The target was a dodecin domain-containing protein from Euzebyales.

Target sequence: MAVLNSIELQGVSETGWREAANEALSEAGRTLRHIRRMDVLGTSAAVGSDGAVTEYRAQVRLTFEVETAHEREGRAGATPQGRPPRAGR

Starting minibinder sequence: SLRKAREVAQAQADFRTTFNKTVNDTIDSLIASGKYSDKEIWSIVMGVAGKPMGDLDDRVDKILKAQ

This is the structural model for those sequences.
């Protein structure tokens, strides 16, 4: 059974909203494992005094699977009978 | 102007809708295939998210850069 969790990040880029969203995805991928969903929730832009966009911003929700306590206990060998890695088992 | 503000808001909504569908369809397909590791899925999804979306990218860019 999978348990899902989510985080929200704001990605930023000088190039565009797609690039801003991709920055958030890239940063999350450094630590998260089982991506299940990505949602851009909103976009904004910063503009300079000449009216040009200086920064694109994207608010992103990333949804991913997390290991449950039952999965951790089973994998960690809470009962040693299931965990002899050596020959003869 | 109000017209420009409405055009920007519509372009932002269209970007969000299209981007979310494209990326999530990719994620769903990769997971359903069962062929890819988590790292490969992240890498492929990042590649898809980074690709231009055709006329939508151009429309948003023109609206914002014309300011």
């Amino acid at each position: 059974m999978a348990v899902l969790n989510s985080i929200e990040l704001q990605g930023v880029s000088e190039t565009g909203w797609r690039e801003a969203a991709n920055e958030a995805l890239s940063e999350a991928g450094r630590t998260l494992r089982h991506i299940r969903r990505m949602d851009v929730l909103g976009t904004s832009a910063a503009v300079g005094s000449d009216g040009a966009v200086t920064e694109y911003r994207a608010q992103v929700r990333l949804t991913f699977e997390v290991e449950t306590a039952h999965e951790r206990e089973g994998r960690a060998g809470a009962t040693p009978q299931g965990r002899p890695p050596r020959a003869g088992r | 102007s109000l017209r420009k503000a409405r055009e920007v808001a519509q372009a932002q909504a269209d970007f969000r809708t299209t981007f979310n569908k494209t990326v999530n369809d990719t994620i769903d397909s990769l997971i359903a295939s069962g062929k890819y590791s988590d790292k490969e899925i992240w890498s492929i999804v990042m590649g898809v998210a980074g690709k231009p979306m055709g006329d939508l990218d151009d429309r948003v860019d023109k609206i914002l850069k014309a300011q």

Nothing was measured experimentally; all structures and binding effects were computational predictions.

When introduced into the starting binder, Asp38Thr and Ile41Val greatly impaired predicted binding. In the binder's second helix, Thr38 kept the aspartate's contacts with target Arg33 and His34 and added a hydrogen bond to the Arg33 backbone, while Val41 lost a marginal contact with target Ile35. Other interactions disappeared, including a hydrogen bond from binder Trp42 to the backbone of target Leu32, and these losses may have outweighed the gain. The starting design remained the baseline, the best design so far.

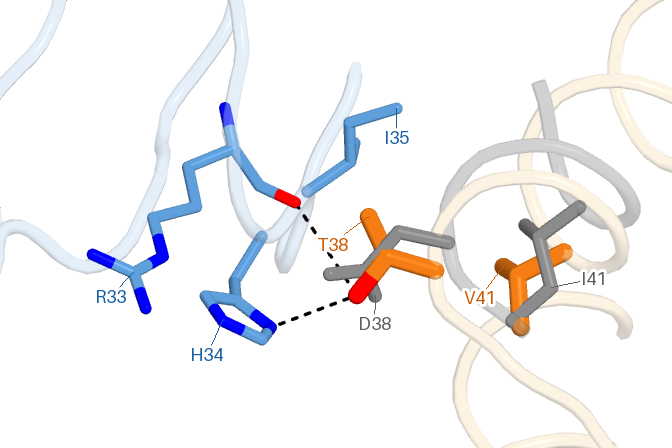
Asp38Thr and Ile41Val near target Arg33, His34 and Ile35, with old side chains gray, new ones orange and target residues blue. These views use one predicted model apiece and draw its polar contacts as dashes; the text goes by what most predictions agree on, which may be fewer bonds.

Ala49Phe and Val60Ile were examined next, and predicted binding was diminished. Binder Ala49 had rested against target Asn22, and binder Val60 against target Trp17, but both replacements only grazed the target. Binder Phe19 also lost contact with target Arg18 and Met38. Larger side chains thus gave no closer fit, and neither was kept.

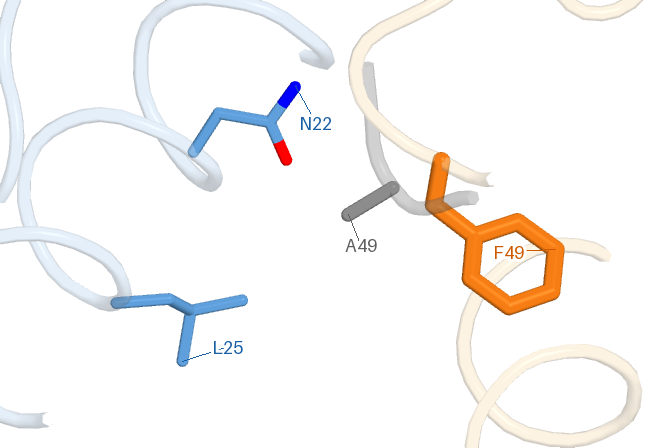
Ala49Phe beside target Asn22 and Leu25.

Arg16Gln with Val23Ile seemed to help binding in the prediction. In the first helix, binder Arg16 had simply lain against target Val40, whereas Gln16 contacted both Val40 and Leu41 and hydrogen-bonded to their backbone. A glutamine amide suits exposed backbone because it can both donate and accept hydrogen bonds. Binder Ile23 kept the valine's contact with target Met38 while offering more nonpolar surface. Either mutation could have supplied the benefit, and both entered the baseline.

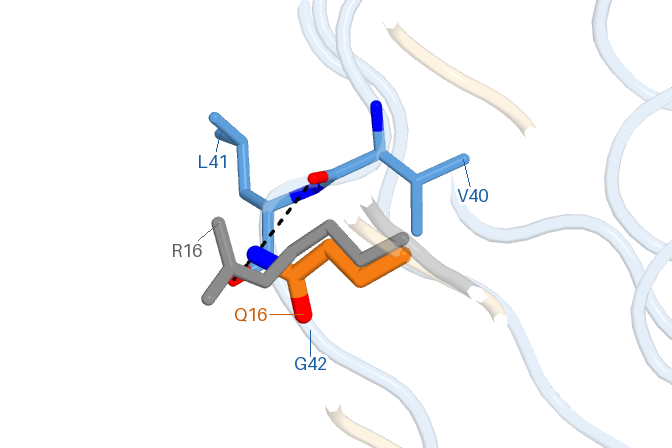
Arg16Gln beside target Val40, Leu41 and Gly42.

With Ile27Met and Asp61Asn, interaction with the target was predicted to be disfavoured. Binder Met27 still met target Ile35 and Arg36 but exchanged Arg37 for Met38, and binder Asn61 turned a faint contact with target Tyr56 into a hydrogen bond. However, binder Trp42 lost its hold on target Ala28 and Leu32, possibly the greater cost. The baseline was unchanged.

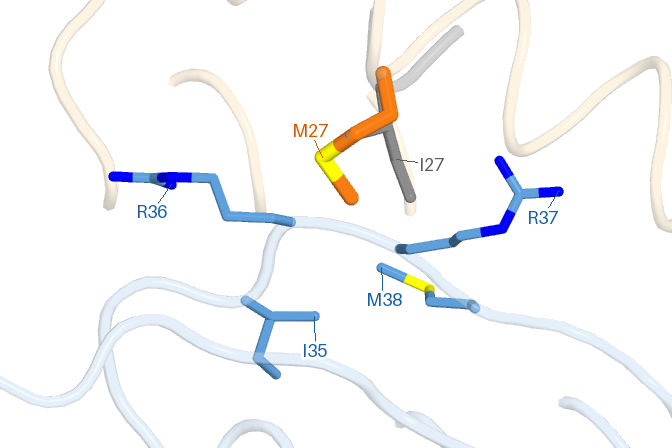
Ile27Met among target Ile35, Arg36, Arg37 and Met38.

For the Met46Thr and Ala49Trp variant, predicted affinity fell far below the baseline. Binder Thr46 preserved the contacts with target Leu25 and Ser26, and its backbone bonded to target Asn22. The bulky Trp49 lay against target Arg18 instead of Asn22, and the backbone of binder Gly50 lost its hydrogen bond to that arginine. The indole may have disturbed this polar arrangement, and the pair was discarded.

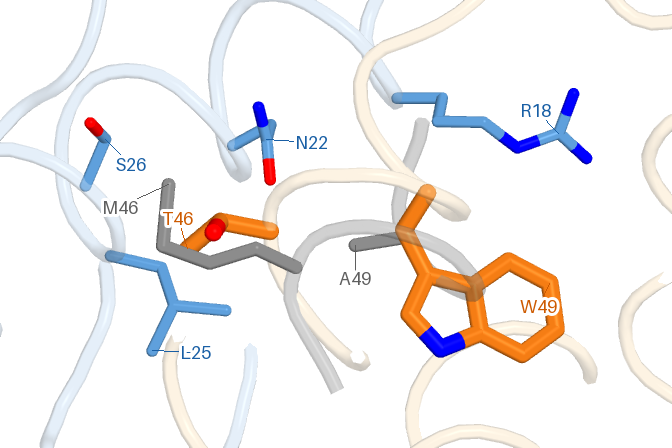
Met46Thr and Ala49Trp with target Arg18, Asn22, Leu25 and Ser26.

The Asn20Phe and Ile27Tyr mutant looked, by computation, like a large step backward. In the baseline, binder Asn20 contacted target Asp39 and hydrogen-bonded to the Val40 backbone, while binder Ile27 lay along target Ile35, Arg36 and Arg37. The variant could not be placed reliably on the target, so its contacts were unknown. A phenylalanine side chain cannot make the asparagine's hydrogen bond, and two added rings may have crowded the first helix. Neither was retained.

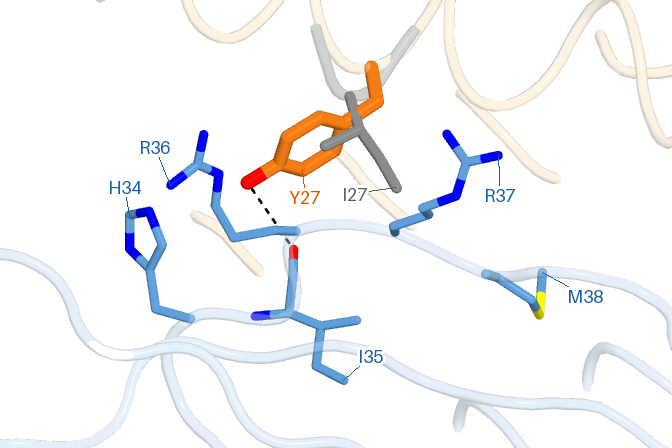
Ile27Tyr beside the target segment from His34 to Met38.

When introduced into the baseline, Ala11Gln and Ile23Val severely impaired modelled binding. Binder position 11 lost a glancing contact with target Trp17, the restored Val23 still reached target Met38, and the backbone of binder Lys51 no longer bonded to target Arg18. These modest changes did not explain so large a drop. The result was compatible with a preference for Ile23, which stayed, but did not isolate it.

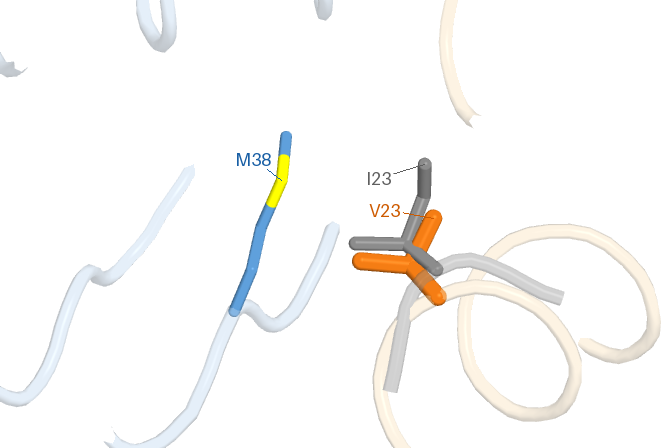
Ile23Val next to target Met38.

Phe15Glu and Asn20Thr were examined together, and computed binding was sharply diminished. The ring of binder Phe15 had spanned target Trp17, Arg18, Val40 and Thr43, whereas glutamate only brushed the first two. Binder Thr20 lacked the asparagine's hydrogen bond to the target Val40 backbone, and binder Gln12 lost its bond to the target Thr43 backbone. Putting a charge in place of a well-seated ring and removing backbone bonds could both have been costly. The baseline stood.

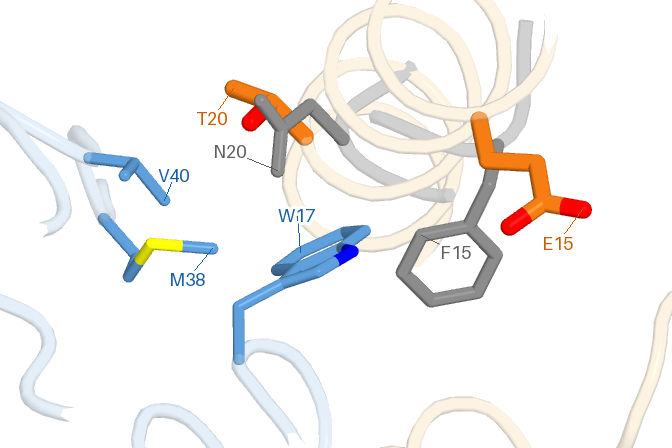
Phe15Glu and Asn20Thr near target Trp17, Met38 and Val40, with the old binder superimposed on the new pose.

Phe15Trp with Asp28Ile seemed to hurt predicted binding. Binder Trp15 reached the same target residues as phenylalanine, but the bond from binder Gln12 to the target Thr43 backbone again vanished. Binder Ile28 gave up the aspartate's fleeting contact with target Arg36. The larger ring may have displaced its neighbour, or the negative charge near the arginine may have been useful. Both mutations were dropped.

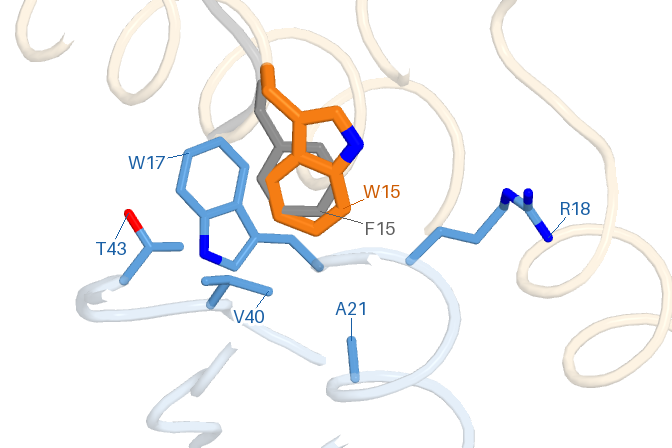
Phe15Trp among target Trp17, Arg18, Ala21, Val40 and Thr43.

With Asn24Glu and Trp42Ile, interaction was predicted to be strongly disfavoured. Binder Asn24 had hydrogen-bonded to the target Met38 backbone. Binder Trp42 had covered target Leu25, Ala28, Gly29, Leu32, Arg33 and Ile35, where a helix runs into a loop, and bonded to the loop's backbone. No trustworthy complex emerged for comparison. Isoleucine probably could not fill the indole's space, and glutamate lacks the amide's hydrogen-bond donor, so either mutation could have been responsible. Neither was adopted.

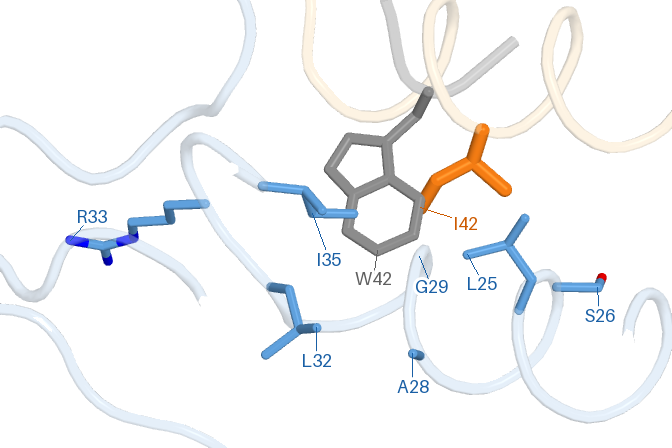
Trp42Ile with nearby target residues, including Leu25, Gly29, Leu32 and Ile35.

For the Met46Gln and Ala49Asp variant, computed affinity fell relative to the baseline. Binder Gln46 maintained the contacts with target Leu25 and Ser26, while Asp49 met target Arg18 in place of Asn22. Although those charges were complementary, the arginine lost its hydrogen bonds to the binder backbone at Gly50 and Lys51 and its salt bridge with binder Asp57. The new carboxylate may have drawn it away from these partners, and the variant was set aside.

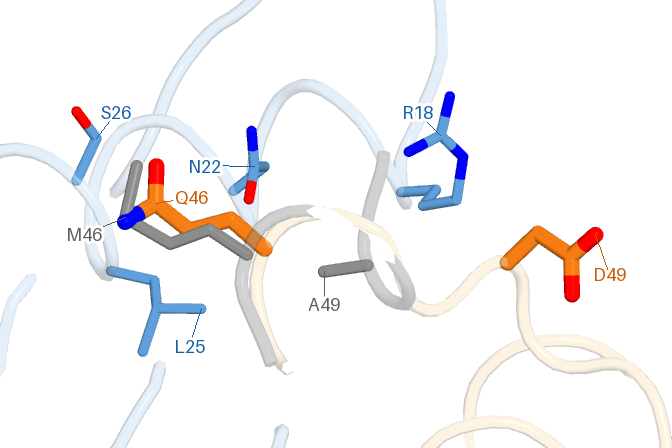
Met46Gln and Ala49Asp with target Arg18, Asn22, Leu25 and Ser26.

The Gln16Met and Ile23Lys mutant looked like a major setback in the prediction. Binder Met16 touched target Val40, Gly42 and Thr43 but could not reproduce the glutamine's bonds to the target backbone. Binder Lys23 stayed against target Met38, bringing a charge to a nonpolar contact, and binder Phe19 lost touch with that methionine. Both mutations plausibly mismatched their surroundings, and the baseline was retained.

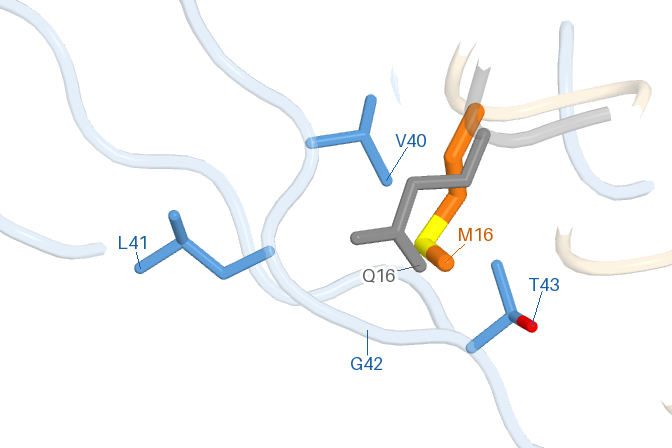
Gln16Met alongside target Val40, Leu41, Gly42 and Thr43.

When introduced together, Asp57Leu and Asp61Gly greatly impaired predicted binding. Binder Asp57 had formed a salt bridge with target Arg18, whereas binder Asp61 had only skimmed target Tyr56. The variant's placement was too uncertain to give new contacts. Leucine cannot pair with a charge and glycine tends to destabilize helices, which offered two possible explanations. Neither mutation was carried forward.

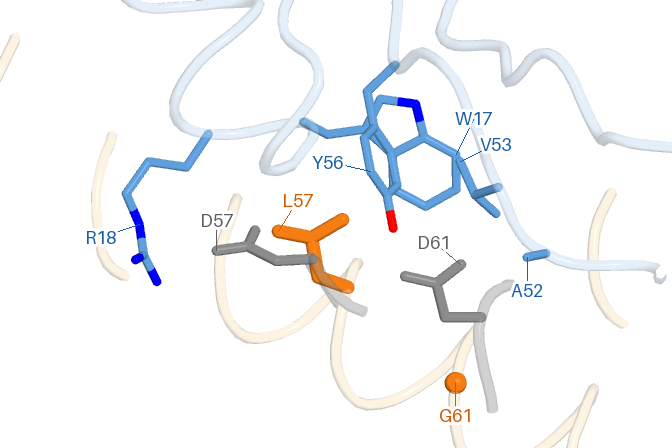
Asp57Leu and Asp61Gly near target Trp17, Arg18, Ala52, Val53 and Tyr56.

Ile27Leu and Lys65Phe were examined next, and modelled binding was diminished. Binder Leu27 kept target Arg37 and gained Met38 but released Ile35 and Arg36, while position 65 had no lasting target contact before or after. As in the Met27 variant, binder Trp42 lost target Ala28 and its bond to the Leu32 backbone. The recurrence suggested that isoleucine's branching helped seat this part of the interface. The baseline stayed as it was.

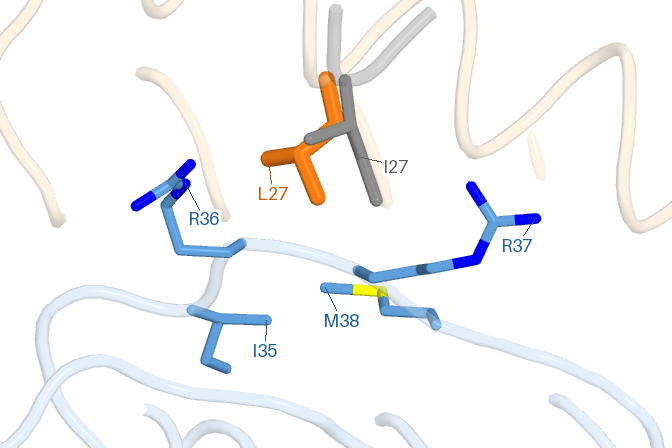
Ile27Leu among target Ile35, Arg36, Arg37 and Met38.

Ala11Pro with Ala49Gly seemed to hurt predicted binding severely. Binder Pro11 lost the alanine's slight contact with target Trp17, and Gly49 scarcely reached target Arg18 and Asn22. Target Arg18 lost its bonds to binder Lys51 and Asp57, and binder Val60 left target Trp17. Alanine favours helices far more than proline or glycine does, so distortion of either helix could have spread the damage. Both alanines were kept.

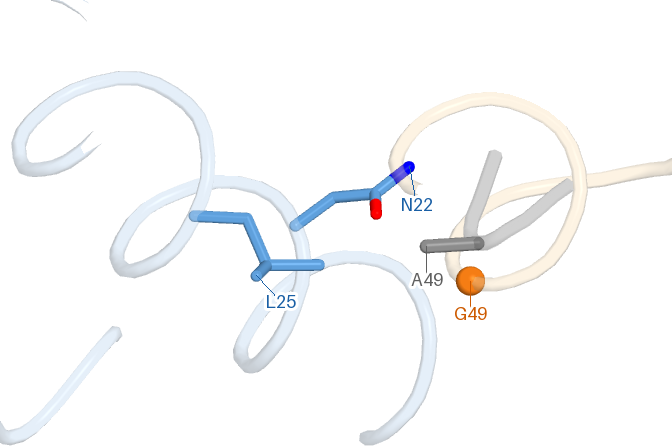
Ala49Gly beside target Asn22 and Leu25.

With Phe15Arg and Asp57Glu, interaction was expected to be heavily disfavoured. Binder Arg15 reduced the ring's broad contact to a light touch on target Trp17, perhaps partly through repulsion by target Arg18. Binder Glu57 retained the negative charge but made no stable target contact, losing the salt bridge to Arg18. In this variant, conserving a charge did not conserve its interaction. The baseline was unchanged.

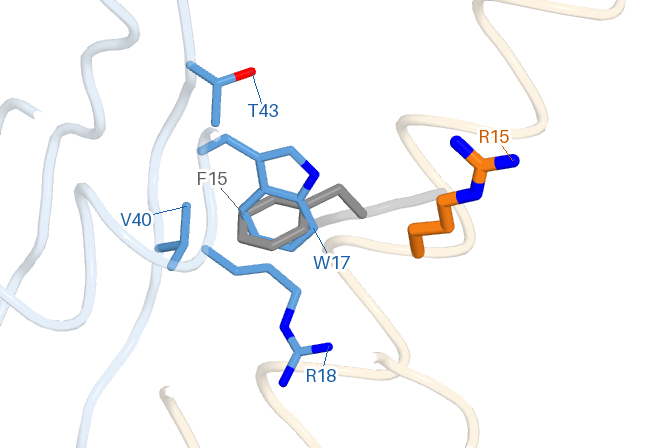
Phe15Arg with target Trp17, Arg18, Val40 and Thr43.

For the Pro52Lys and Gln67Asn variant, predicted affinity rose above the baseline. Binder Pro52 had only grazed target Arg18, and neither Lys52 nor the terminal Asn67 steadily contacted the target. Instead the pose shifted: binder Trp42 gained target Met38 and Leu62, binder Val45 also reached Met38, and binder Gln12 and Phe15 withdrew from target Trp17. Removing a proline from within the second helix may have let it settle differently, although that mutation was not tested alone. Both entered the baseline.

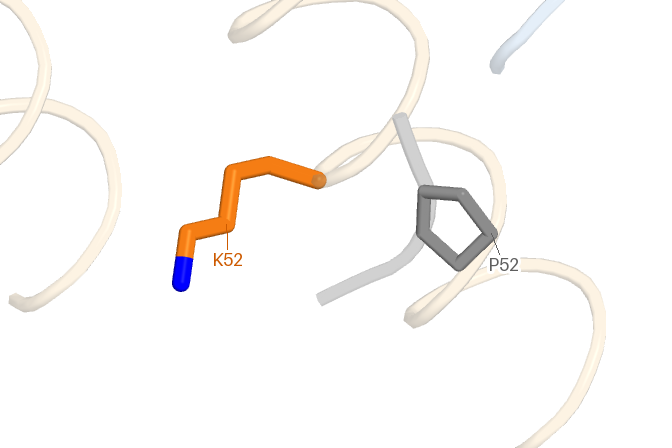
Pro52Lys, with the old binder superimposed on the new pose and no target residue near enough to draw.

The Lys52Leu and Met53Phe mutant looked like an improvement in predicted binding. Binder Leu52, like the lysine, made no persistent target contact. Binder Phe53 kept the methionine's contacts with target Trp17, Arg18 and Ala21 and extended to Val40 and Ala58, while binder Trp42 gained contact with target Leu25. The ring plausibly filled a largely nonpolar space between the target's helix and strands, though leucine may have contributed indirectly. Both were kept.

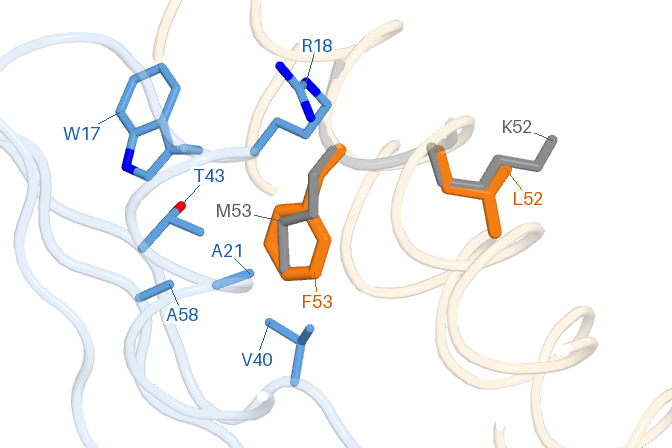
Met53Phe and Lys52Leu with target Trp17, Arg18, Ala21, Val40, Thr43 and Ala58.

This variant was the best design overall, with a confidently modelled interface and predicted binding far better than at the start. Its net mutations were Arg16Gln, Val23Ile, Pro52Leu, Met53Phe and Gln67Asn.

Final sequence: SLRKAREVAQAQADFQTTFNKTINDTIDSLIASGKYSDKEIWSIVMGVAGKLFGDLDDRVDKILKAN

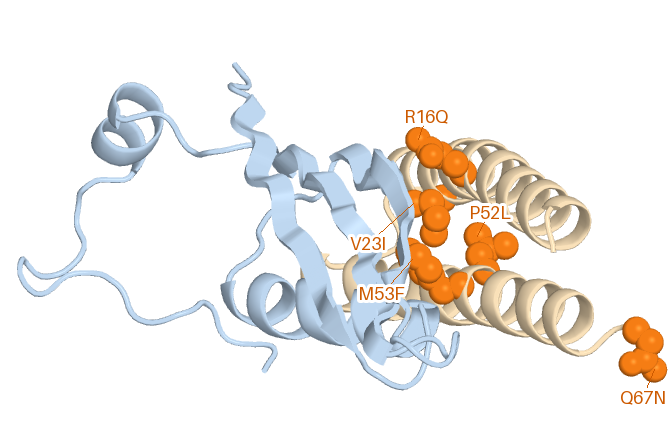
The final complex, with the target pale blue, the binder pale orange and side chains that differ from the start as orange spheres.

Because mutations came in pairs, preferences at single positions remained inferences. On the binder's first helix, the predictions favoured a row of amides, Gln12, Gln16, Asn20 and Asn24, hydrogen-bonding to the target strand's backbone at Thr43, Val40 and Met38. Beside them they favoured nonpolar side chains: binder Phe15, Phe19 and Ile23 over target Val40 and Met38, and binder Ile27 along target Ile35 to Arg37.

On the second helix, the predictions favoured two aromatic anchors: binder Trp42 among target Leu25, Gly29, Leu32, Ile35 and Met38, and binder Phe53 between target Trp17, Ala21, Val40 and Ala58. Binder Val45 and Met46 extended the first patch, and binder Leu56 and Val60 covered target Trp17. Short acidic side chains supplied polar contacts, with binder Asp38 bonding to target His34 and binder Asp57, in the final pose, to the backbone of target Trp17 and Arg18.

The predictions disfavoured variants that introduced proline or glycine into the helices, replaced the backbone-binding amides, put charges at binder positions 15 or 23, or exchanged binder Phe15, Ile27, Trp42, Ala49 or Asp57 for the alternatives tried. An added hydrogen bond or a larger side chain was no assurance of better predicted binding when established contacts were lost elsewhere.